The binder covers a patch of loops and helix on an AAA+ ATPase domain-containing protein from a Cryomorphaceae bacterium. The surface mixes hydrophobic side chains with charged ones and exposed backbone.

Target sequence: MIVTFEEHTISYPSLDLSAGIHLITGASGTGKTTLLRVLHGVQQANNKPALEGLSALMPQHPQWIEYATMKELLSMKAVDGFEEDAVALGIEHLLHRFPHQLSIGQLQRFALVLALNQGASILLLDEPTSALDDDWAEKACELLDLWLRANPRGRIYAVTHDQRMKDSFNHANTLTL

Starting binder, a 63-residue minibinder: MLSKEEFKKIVRKNAPEFFDNGKDEKVIEILIKIFAKRAPNLSKEKAKEAIEKILDEIDKFLK

Predicted starting complex, target first:
Amino acid sequence: MIVTFEEHTISYPSLDLSAGIHLITGASGTGKTTLLRVLHGVQQANNKPALEGLSALMPQHPQWIEYATMKELLSMKAVDGFEEDAVALGIEHLLHRFPHQLSIGQLQRFALVLALNQGASILLLDEPTSALDDDWAEKACELLDLWLRANPRGRIYAVTHDQRMKDSFNHANTLTL
Amino acid sequence: MLSKEEFKKIVRKNAPEFFDNGKDEKVIEILIKIFAKRAPNLSKEKAKEAIEKILDEIDKFLK
Repeated sequence: MIVTFEEHTISYPSLDLSAGIHLITGASGTGKTTLLRVLHGVQQANNKPALEGLSALMPQHPQWIEYATMKELLSMKAVDGFEEDAVALGIEHLLHRFPHQLSIGQLQRFALVLALNQGASILLLDEPTSALDDDWAEKACELLDLWLRANPRGRIYAVTHDQRMKDSFNHANTLTL
Repeated sequence: MLSKEEFKKIVRKNAPEFFDNGKDEKVIEILIKIFAKRAPNLSKEKAKEAIEKILDEIDKFLK
């Protein structure tokens, strides 16, 4: 698979398309975020893998809309019942807040709730635990494992440098870029 | 100021995906609230342009 920019090209190795969780690692600037954007269909590429199903992208730096509450923002795309994951991640009491009133870690937990609750069969997660303390990173990994159990043909592609996530998914397929 | 029904027409034309069964009134109320905060005193013509920009921004955010 090849992605072309004005001044350079990124060539990617073959992607494992099996069900389950796949970890994507590598140094900064190796095109990890670009890979997720290609898989989501928001970045053009030649010879894209045939990955069927609805995907949900959790970007590394979501650009929240500051004029709406977190509940309003999630309600636009999330299926009903998303509040259960907000409870599990300790942010249900923050649903009536605006994005600027929240810490980076709280916003990261909301972004994960949104990704988990779009009815997708493919999750594309860009550094999903990087801003979380140990307790919330553990809970986030538990929710990803529960999602995989509820979606046995589902796929997670997670860009991560977080050793806690690597330890939680030590049997995962790993792609190093 | 646009009426709720005029607002619905613009949203339905430009972003029909916000009109799922059982959700369209909830989504429309959220969008009206966002619009009122960002563009409170526009003519109807300018309001339509602002709504289209807000919808593009939201769609980009939620992609």

At the start, the binder's third and fourth helices lie across a target stretch that includes Ile65, Tyr67, Glu72, Leu73 and Met76. All structures and binding changes here come from a computational model, not from measurement. Each step mutates the binder and is compared with the best version so far, the working design.

## Step 1: position 33

Lys33, in helix 3, packs against the target's Glu72 and forms a salt bridge with it. Would Lys33 to Arg help or hurt the interaction?

Neither, the model predicts. Arginine keeps the salt bridge, so one positive side chain seems to serve as well as the other. Lys33 stays.

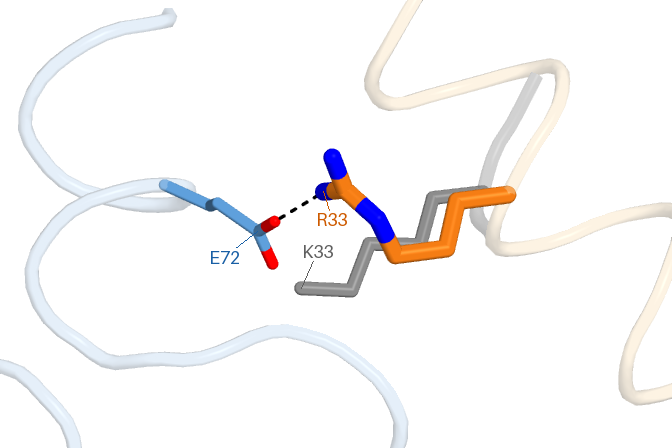
Lys33 to Arg beside the target's Glu72, with the old side chain gray, the new one orange and target residues blue. Throughout, dashed lines are the polar contacts of just the one model drawn; the discussion ignores those that don't recur across predictions.

## Step 2: position 37

Lys37, a turn further along, only grazes the target's Tyr67 and Phe98. Hypothetically, would Lys37 to Arg make binding worse or better?

Far better, by prediction. Arg37 hydrogen-bonds to the backbone of Tyr67, packs against Phe98 and takes over the Glu72 salt bridge from Lys33. Its broad, flat guanidinium group can probably engage several partners where lysine's amine could not. This becomes the working design.

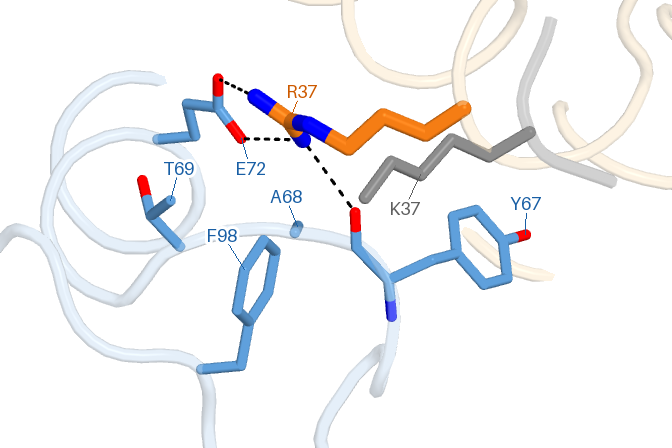
Lys37 to Arg among the target's Tyr67, Glu72 and Phe98.

## Step 3: positions 57 and 61

In helix 4, Glu57 packs against and hydrogen-bonds to the target's Tyr67, while Phe61 nestles among its Trp64, Ile65, Leu73, Lys77 and Leu114. Suppose Glu57 to Asp and Phe61 to Tyr were introduced. What would happen to binding?

It would likely improve. Asp57 keeps both Tyr67 contacts, and Tyr61 adds a hydrogen bond to the backbone of the target's Leu73. A ring with a polar tip plausibly suits this pocket, though either mutation could be responsible. Both are carried forward.

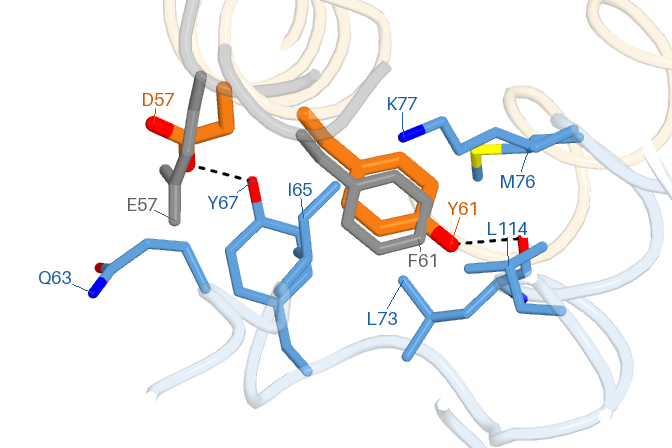
Phe61 to Tyr and Glu57 to Asp, with the target's Ile65, Tyr67, Leu73 and Lys77.

## Step 4: positions 23, 37 and 61

Lys23, in helix 3, hydrogen-bonds to the backbone of the target's Lys77; Arg37 and Tyr61 hold the contacts just described. Is a variant with Lys23 to Ile, Arg37 to Phe and Tyr61 to Trp a stronger binder?

No, it is predicted to be much weaker. Trp61 packs broadly and keeps the Leu73 bond, but Ile23 and Phe37 make no lasting contact. Losing their polar links is the likelier cause. The variant is dropped.

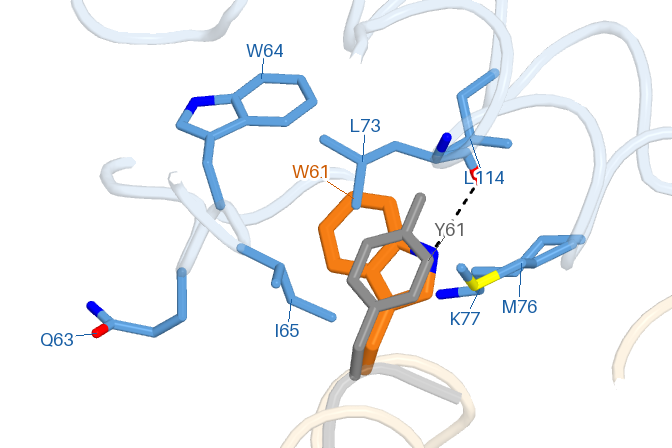
Tyr61 to Trp among the target's Trp64, Ile65, Leu73 and Met76.

## Step 5: positions 7, 56 and 60

Phe7 in helix 1 and Asp56 and Lys60 in helix 4 have no stable target contact. Would Phe7 to Ile, Asp56 to Ser and Lys60 to Asn help or hurt?

They are predicted to help. The new residues also stay clear of the target, but contacts change elsewhere: Lys23 bonds to the backbone of the target's Ser75, Asp57 shifts its packing to Ile65, and Tyr61 trades a backbone bond with Lys77 for one with Gln63. The effect seems indirect and cannot be assigned to one mutation. All three join the working design.

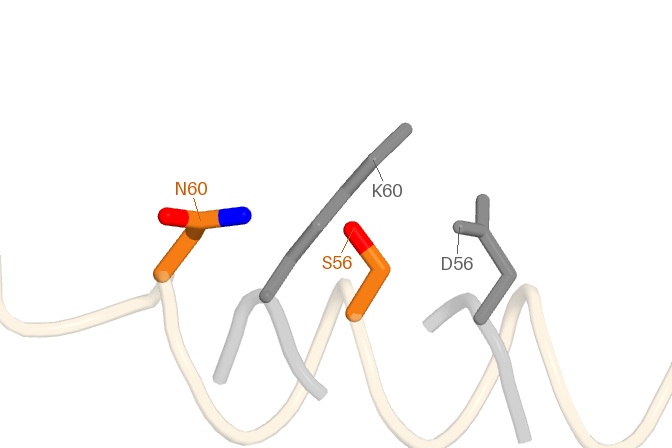
Lys60 to Asn and Asp56 to Ser, with no target residue near enough to draw.

## Step 6: position 54

Ile54, in helix 4, rests against the target's Tyr67. Would Ile54 to Tyr make binding worse or better?

Far worse, in the model. Tyr54 packs on the target's Ile65 instead, Asp57 loses its hold on Ile65 and Tyr67, and Tyr61 loses its Gln63 bond. The bulky ring probably disturbs how helix 4 sits. Ile54 stays.

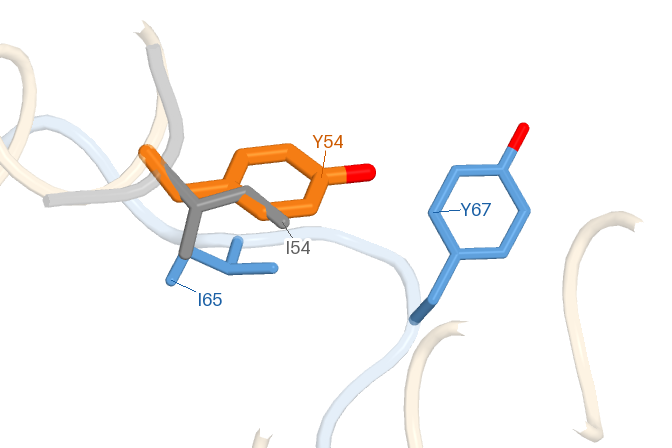
Ile54 to Tyr near the target's Ile65 and Tyr67, with the old binder overlaid on the new pose.

## Step 7: positions 31, 38 and 54

In helix 3, Leu31 has no regular target contact, while Arg38, like Ile54, packs against the target's Tyr67. Suppose Leu31 to Ala, Arg38 to Gly and Ile54 to Tyr were combined. What would happen?

Binding would probably weaken. The binder shifts, and Tyr54 enters the target pocket around Leu73 that Tyr61 fills in the working design. Gly38 hardly reaches Tyr67, and Asp57 again loses its contacts. The new arrangement apparently does not repay these losses, and it is set aside.

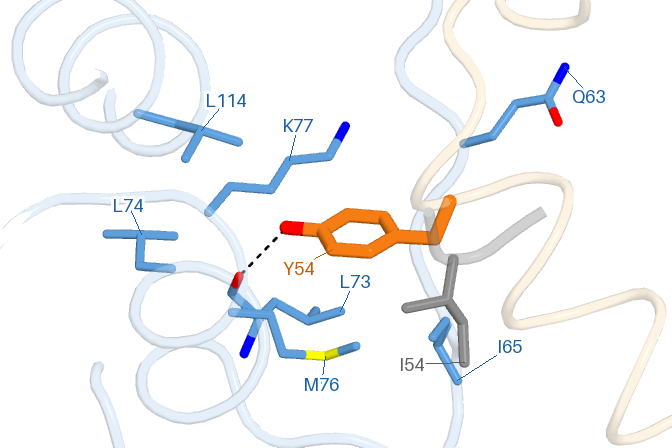
Ile54 to Tyr among the target's Ile65, Leu73, Met76 and Lys77, with the old binder overlaid on the new pose.

## Step 8: positions 18, 62 and 63

Phe18, in helix 2, brushes the target's Met76. In the binder's tail, Leu62 packs against the target's Pro59, Lys77 and Leu114, and Lys63 against its Val42. Is a variant with Phe18 to Leu, Leu62 to Pro and Lys63 to Glu stronger?

No, weaker by prediction. Leu18 loses touch, while the new proline and glutamate find fresh partners, including the target's Trp64 and His40 respectively. Tyr61 loses its Gln63 bond, perhaps because the tail rearranges, but the cause is unresolved. None is kept.

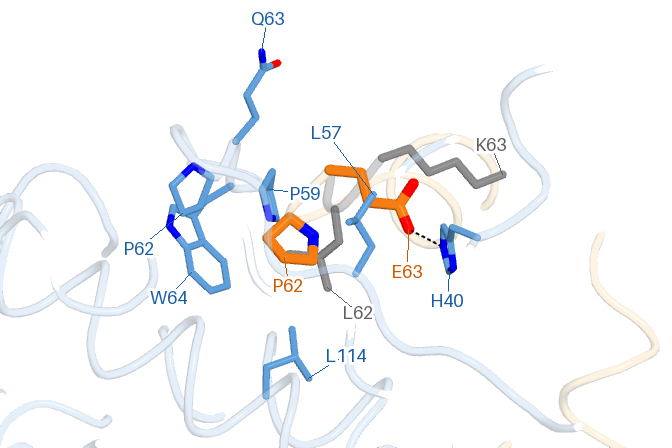
Leu62 to Pro and Lys63 to Glu near the target's His40, Leu57, Pro59 and Trp64.

## Step 9: positions 34, 61 and 62

Ile34, in helix 3, packs against the target's Tyr67, while Tyr61 and Leu62 meet its Lys77 and Leu114. Would Ile34 to Asn, Tyr61 to Ala and Leu62 to Met help or hurt?

They are predicted to hurt badly. Asn34 gains a hydrogen bond to the target's Glu72 and Met62 holds Lys77, but Ala61 touches only Gln63, and Arg37 and Asp57 lose their bonds to Tyr67. Removing the ring from its pocket is the leading suspect. The working design stands.

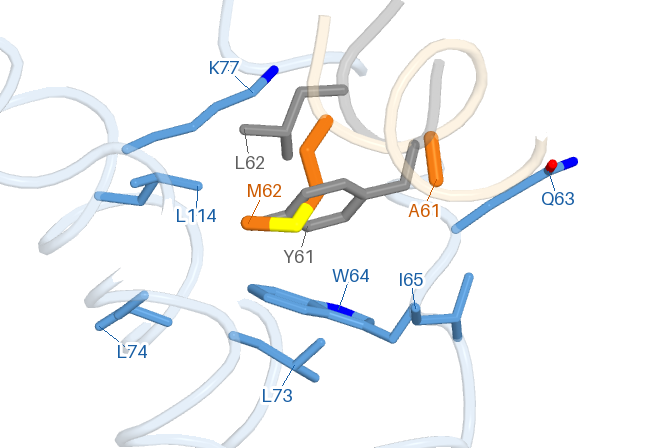
Tyr61 to Ala and Leu62 to Met near the target's Gln63, Leu73, Lys77 and Leu114.

## Step 10: positions 34 and 58

Ile34 lies on the target's Tyr67; Ile58, in helix 4, packs against its Ile65 and Met76 and makes a backbone bond to Lys77. Would Ile34 to Leu with Ile58 to Met make binding worse or better?

Worse, the model suggests. Leu34 adds contact with the target's Ala68, but Met58 retains only Met76, and Lys23 loses its bonds to the target's backbone. Side-chain shape may matter here as well as hydrophobicity. Both isoleucines stay.

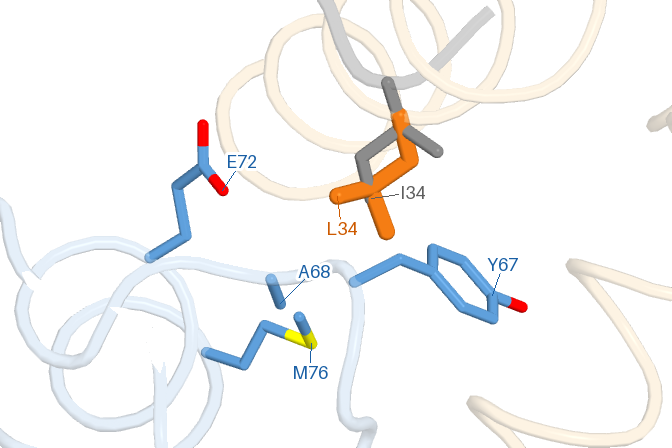
Ile34 to Leu beside the target's Tyr67, Ala68, Glu72 and Met76.

## Step 11: position 13

Lys13, in helix 1, makes no sustained target contact. Suppose Lys13 to Glu were introduced. What would happen to binding?

Probably very little. Glu13 also stays off the target, which likely explains why reversing the charge is tolerated. Lys13 is retained.

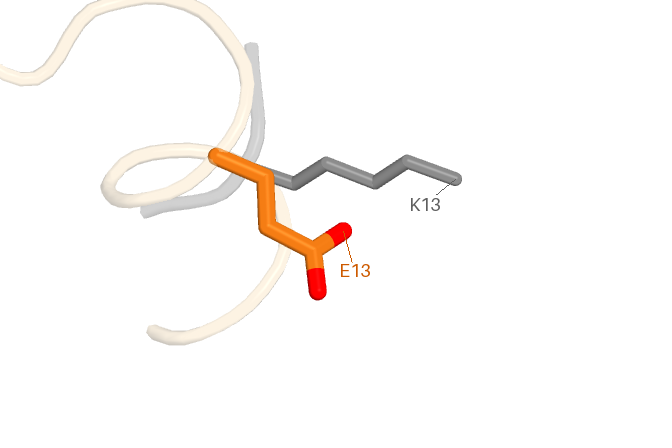
Lys13 to Glu, with no target residue near enough to draw.

## Step 12: positions 24 and 54

Asp24, in helix 3, has no stable target contact, and Ile54 rests on the target's Tyr67. Is the variant with Asp24 to Ser and Ile54 to Tyr stronger?

No, it is modelled as far weaker. Ser24 makes no contact, and Tyr54 moves onto the target's Ile65 with the same losses as in step 6. The tyrosine could account for this, though the serine may contribute. Neither is adopted.

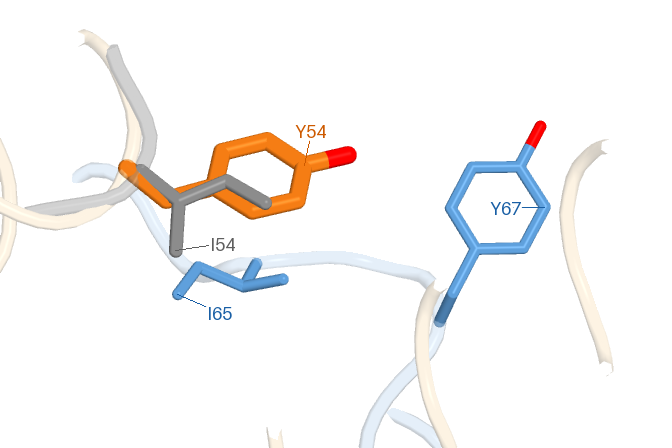
Ile54 to Tyr by the target's Ile65 and Tyr67, with the old binder overlaid on the new pose.

## Step 13: positions 33, 58 and 61

Lys33 now only skims the target's Glu72, while Ile58 and Tyr61 share its Ile65. Would Lys33 to Arg, Ile58 to Met and Tyr61 to Ser help or hurt?

The prediction is that they hurt greatly. Arg33 remains marginal and Met58 still packs, but Ser61 scarcely meets the target. A hydroxyl without the ring probably cannot fill the pocket or reach Leu73. The variant is discarded.

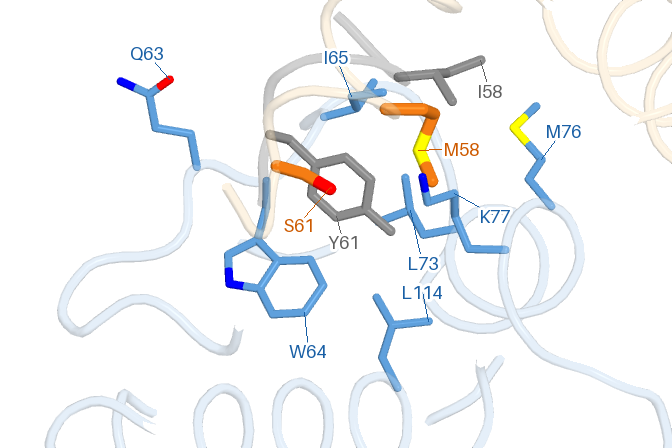
Tyr61 to Ser and Ile58 to Met among the target's Ile65, Leu73, Met76 and Lys77.

## Step 14: positions 26, 37 and 63

Lys26, in helix 3, forms a salt bridge with the target's Asp80, Arg37 forms one with its Glu72, and Lys63 touches its Val42. Would Lys26 to Pro, Arg37 to Trp and Lys63 to Arg make binding worse or better?

Much worse, as computed. Trp37 makes no lasting contact, and Pro26 and Arg63 only graze the target. Lys33 regains Glu72, apparently too little compensation, and proline may also strain the helix. Nothing is carried forward.

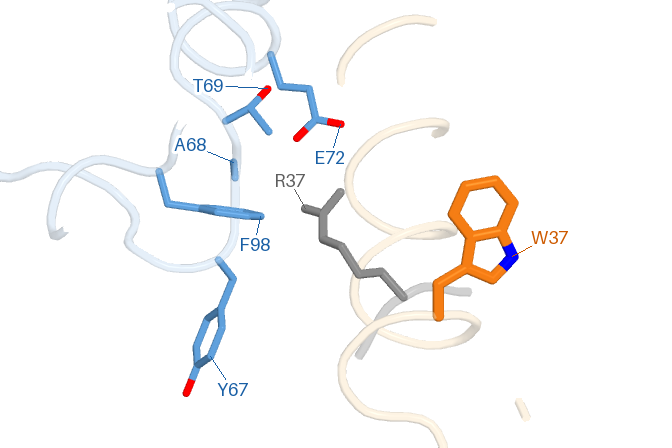
Arg37 to Trp near the target's Tyr67, Glu72 and Phe98.

## Step 15: positions 18, 34 and 63

Phe18 brushes the target's Met76, Ile34 packs on its Tyr67, and Lys63 on its Val42. Suppose Phe18 to Asp, Ile34 to Leu and Lys63 to Glu were introduced. What would happen?

Binding would probably weaken sharply. Asp18 loses touch, Glu63 keeps Val42, and Leu34 spreads onto the target's Ala68 and Met76. As in step 10, Lys23 loses its bonds to the target's backbone, so leucine may nudge helix 3, though it is never tested alone. The working design is unchanged.

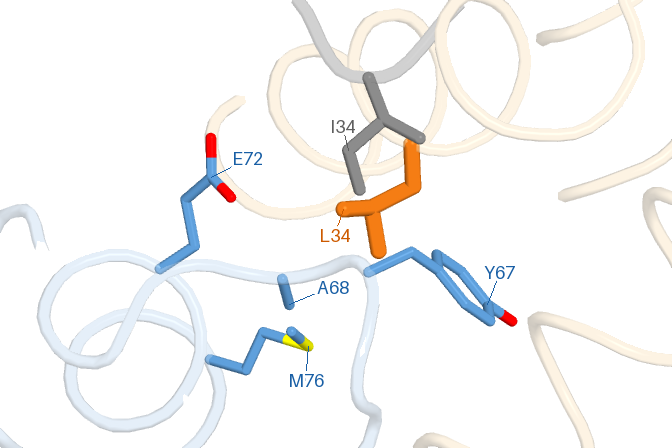
Ile34 to Leu against the target's Tyr67, Ala68 and Met76.

## Step 16: position 33

Lys33 sits just within reach of the target's Glu72. Is the Lys33 to Ala variant stronger?

No, it is predicted to be about equivalent. Ala33 is just as marginal, and with Arg37 serving Glu72, this charge seems dispensable. Lys33 stays.

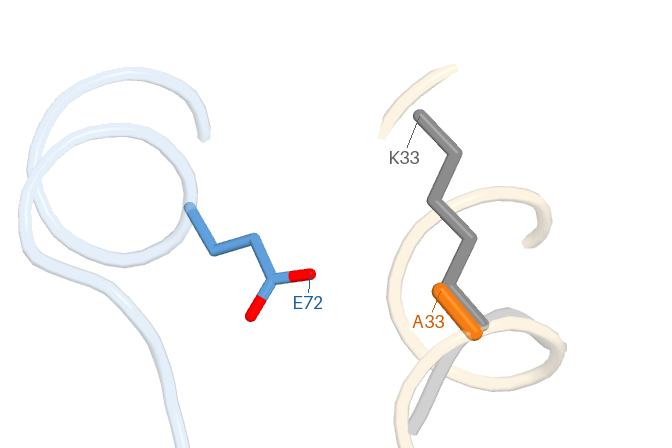
Lys33 to Ala beside the target's Glu72.

## Step 17: positions 27, 60 and 62

Val27, in helix 3, packs against the target's Met76, Asn60 has no regular contact, and Leu62 meets the target's Pro59, Lys77 and Leu114. Would Val27 to Ala, Asn60 to Val and Leu62 to Tyr help or hurt?

They are expected to hurt considerably. Val60 gains the target's Gln63 and Tyr62 bonds to its Met76 backbone, but gives up Pro59 and Leu114. Ala27 loses contact, and Lys23 loses its hydrogen bonds. The losses apparently outweigh the gains, and none is kept.

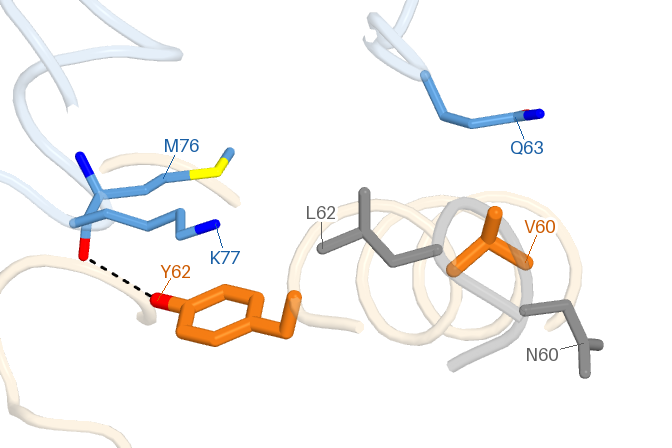
Leu62 to Tyr and Asn60 to Val near the target's Gln63, Met76 and Lys77, with the old binder overlaid on the new pose.

## Step 18: position 24

Asp24, next to Lys23, has no lasting target contact. Would Asp24 to Ser alone make binding worse or better?

Far worse, according to the model. Ser24 also stays off the target, and the contacts offer no explanation. Aspartate might stabilize the binder's own helix. Either mutation in step 12 is therefore damaging alone in these predictions. Asp24 stays.

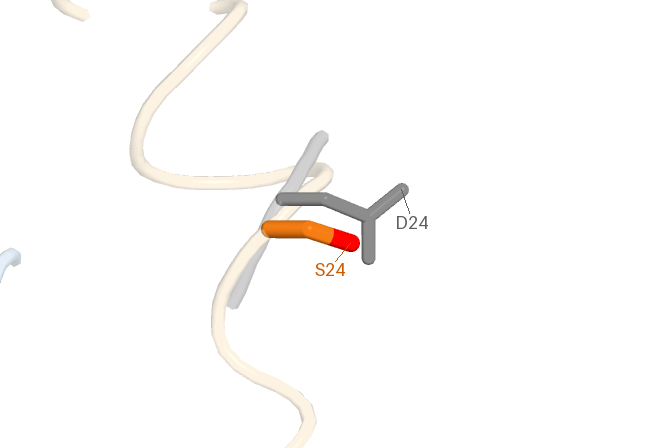
Asp24 to Ser, with no target residue near enough to draw.

## What this target wants

The best design is the one from step 5, predicted to bind far better than the start, with a confidently modelled interface. It carries Phe7 to Ile, Lys37 to Arg, Asp56 to Ser, Glu57 to Asp, Lys60 to Asn and Phe61 to Tyr.

Best design: MLSKEEIKKIVRKNAPEFFDNGKDEKVIEILIKIFARRAPNLSKEKAKEAIEKILSDIDNYLK

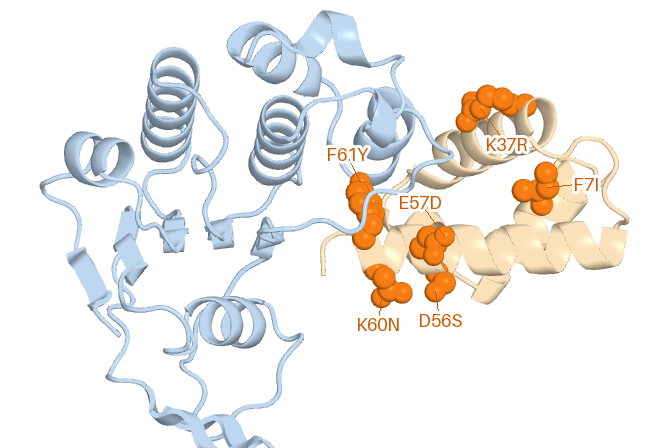
The whole complex, target pale blue and binder pale orange, with side chains that differ from the start as orange spheres.

The predictions favor two anchors on the binder. Arginine at 37, the only gain isolated to one mutation, links the target's Glu72, Phe98 and Tyr67 backbone. An aromatic ring at 61, tyrosine in the best design, fills the pocket around the target's Ile65, Leu73 and Leu114.

Around these, they favor keeping aliphatic side chains at binder positions 27, 30, 34, 54, 58 and 62, covering the target's Met76, Tyr67, Ile65 and Leu114. At the edges, binder Lys23 bonds to the target's backbone, Lys26 pairs with its Asp80, and Asp57 and Arg38 meet its Tyr67. Most of this support comes from contacts and combined mutations, so individual contributions are uncertain.

The predictions argue against tyrosine at 54 and serine at 24, each tested alone, and less directly against aromatics at 37 and small residues at 61. Positions 13 and 33 tolerate the changes tried, but position 24 shows that a residue need not touch the target to matter.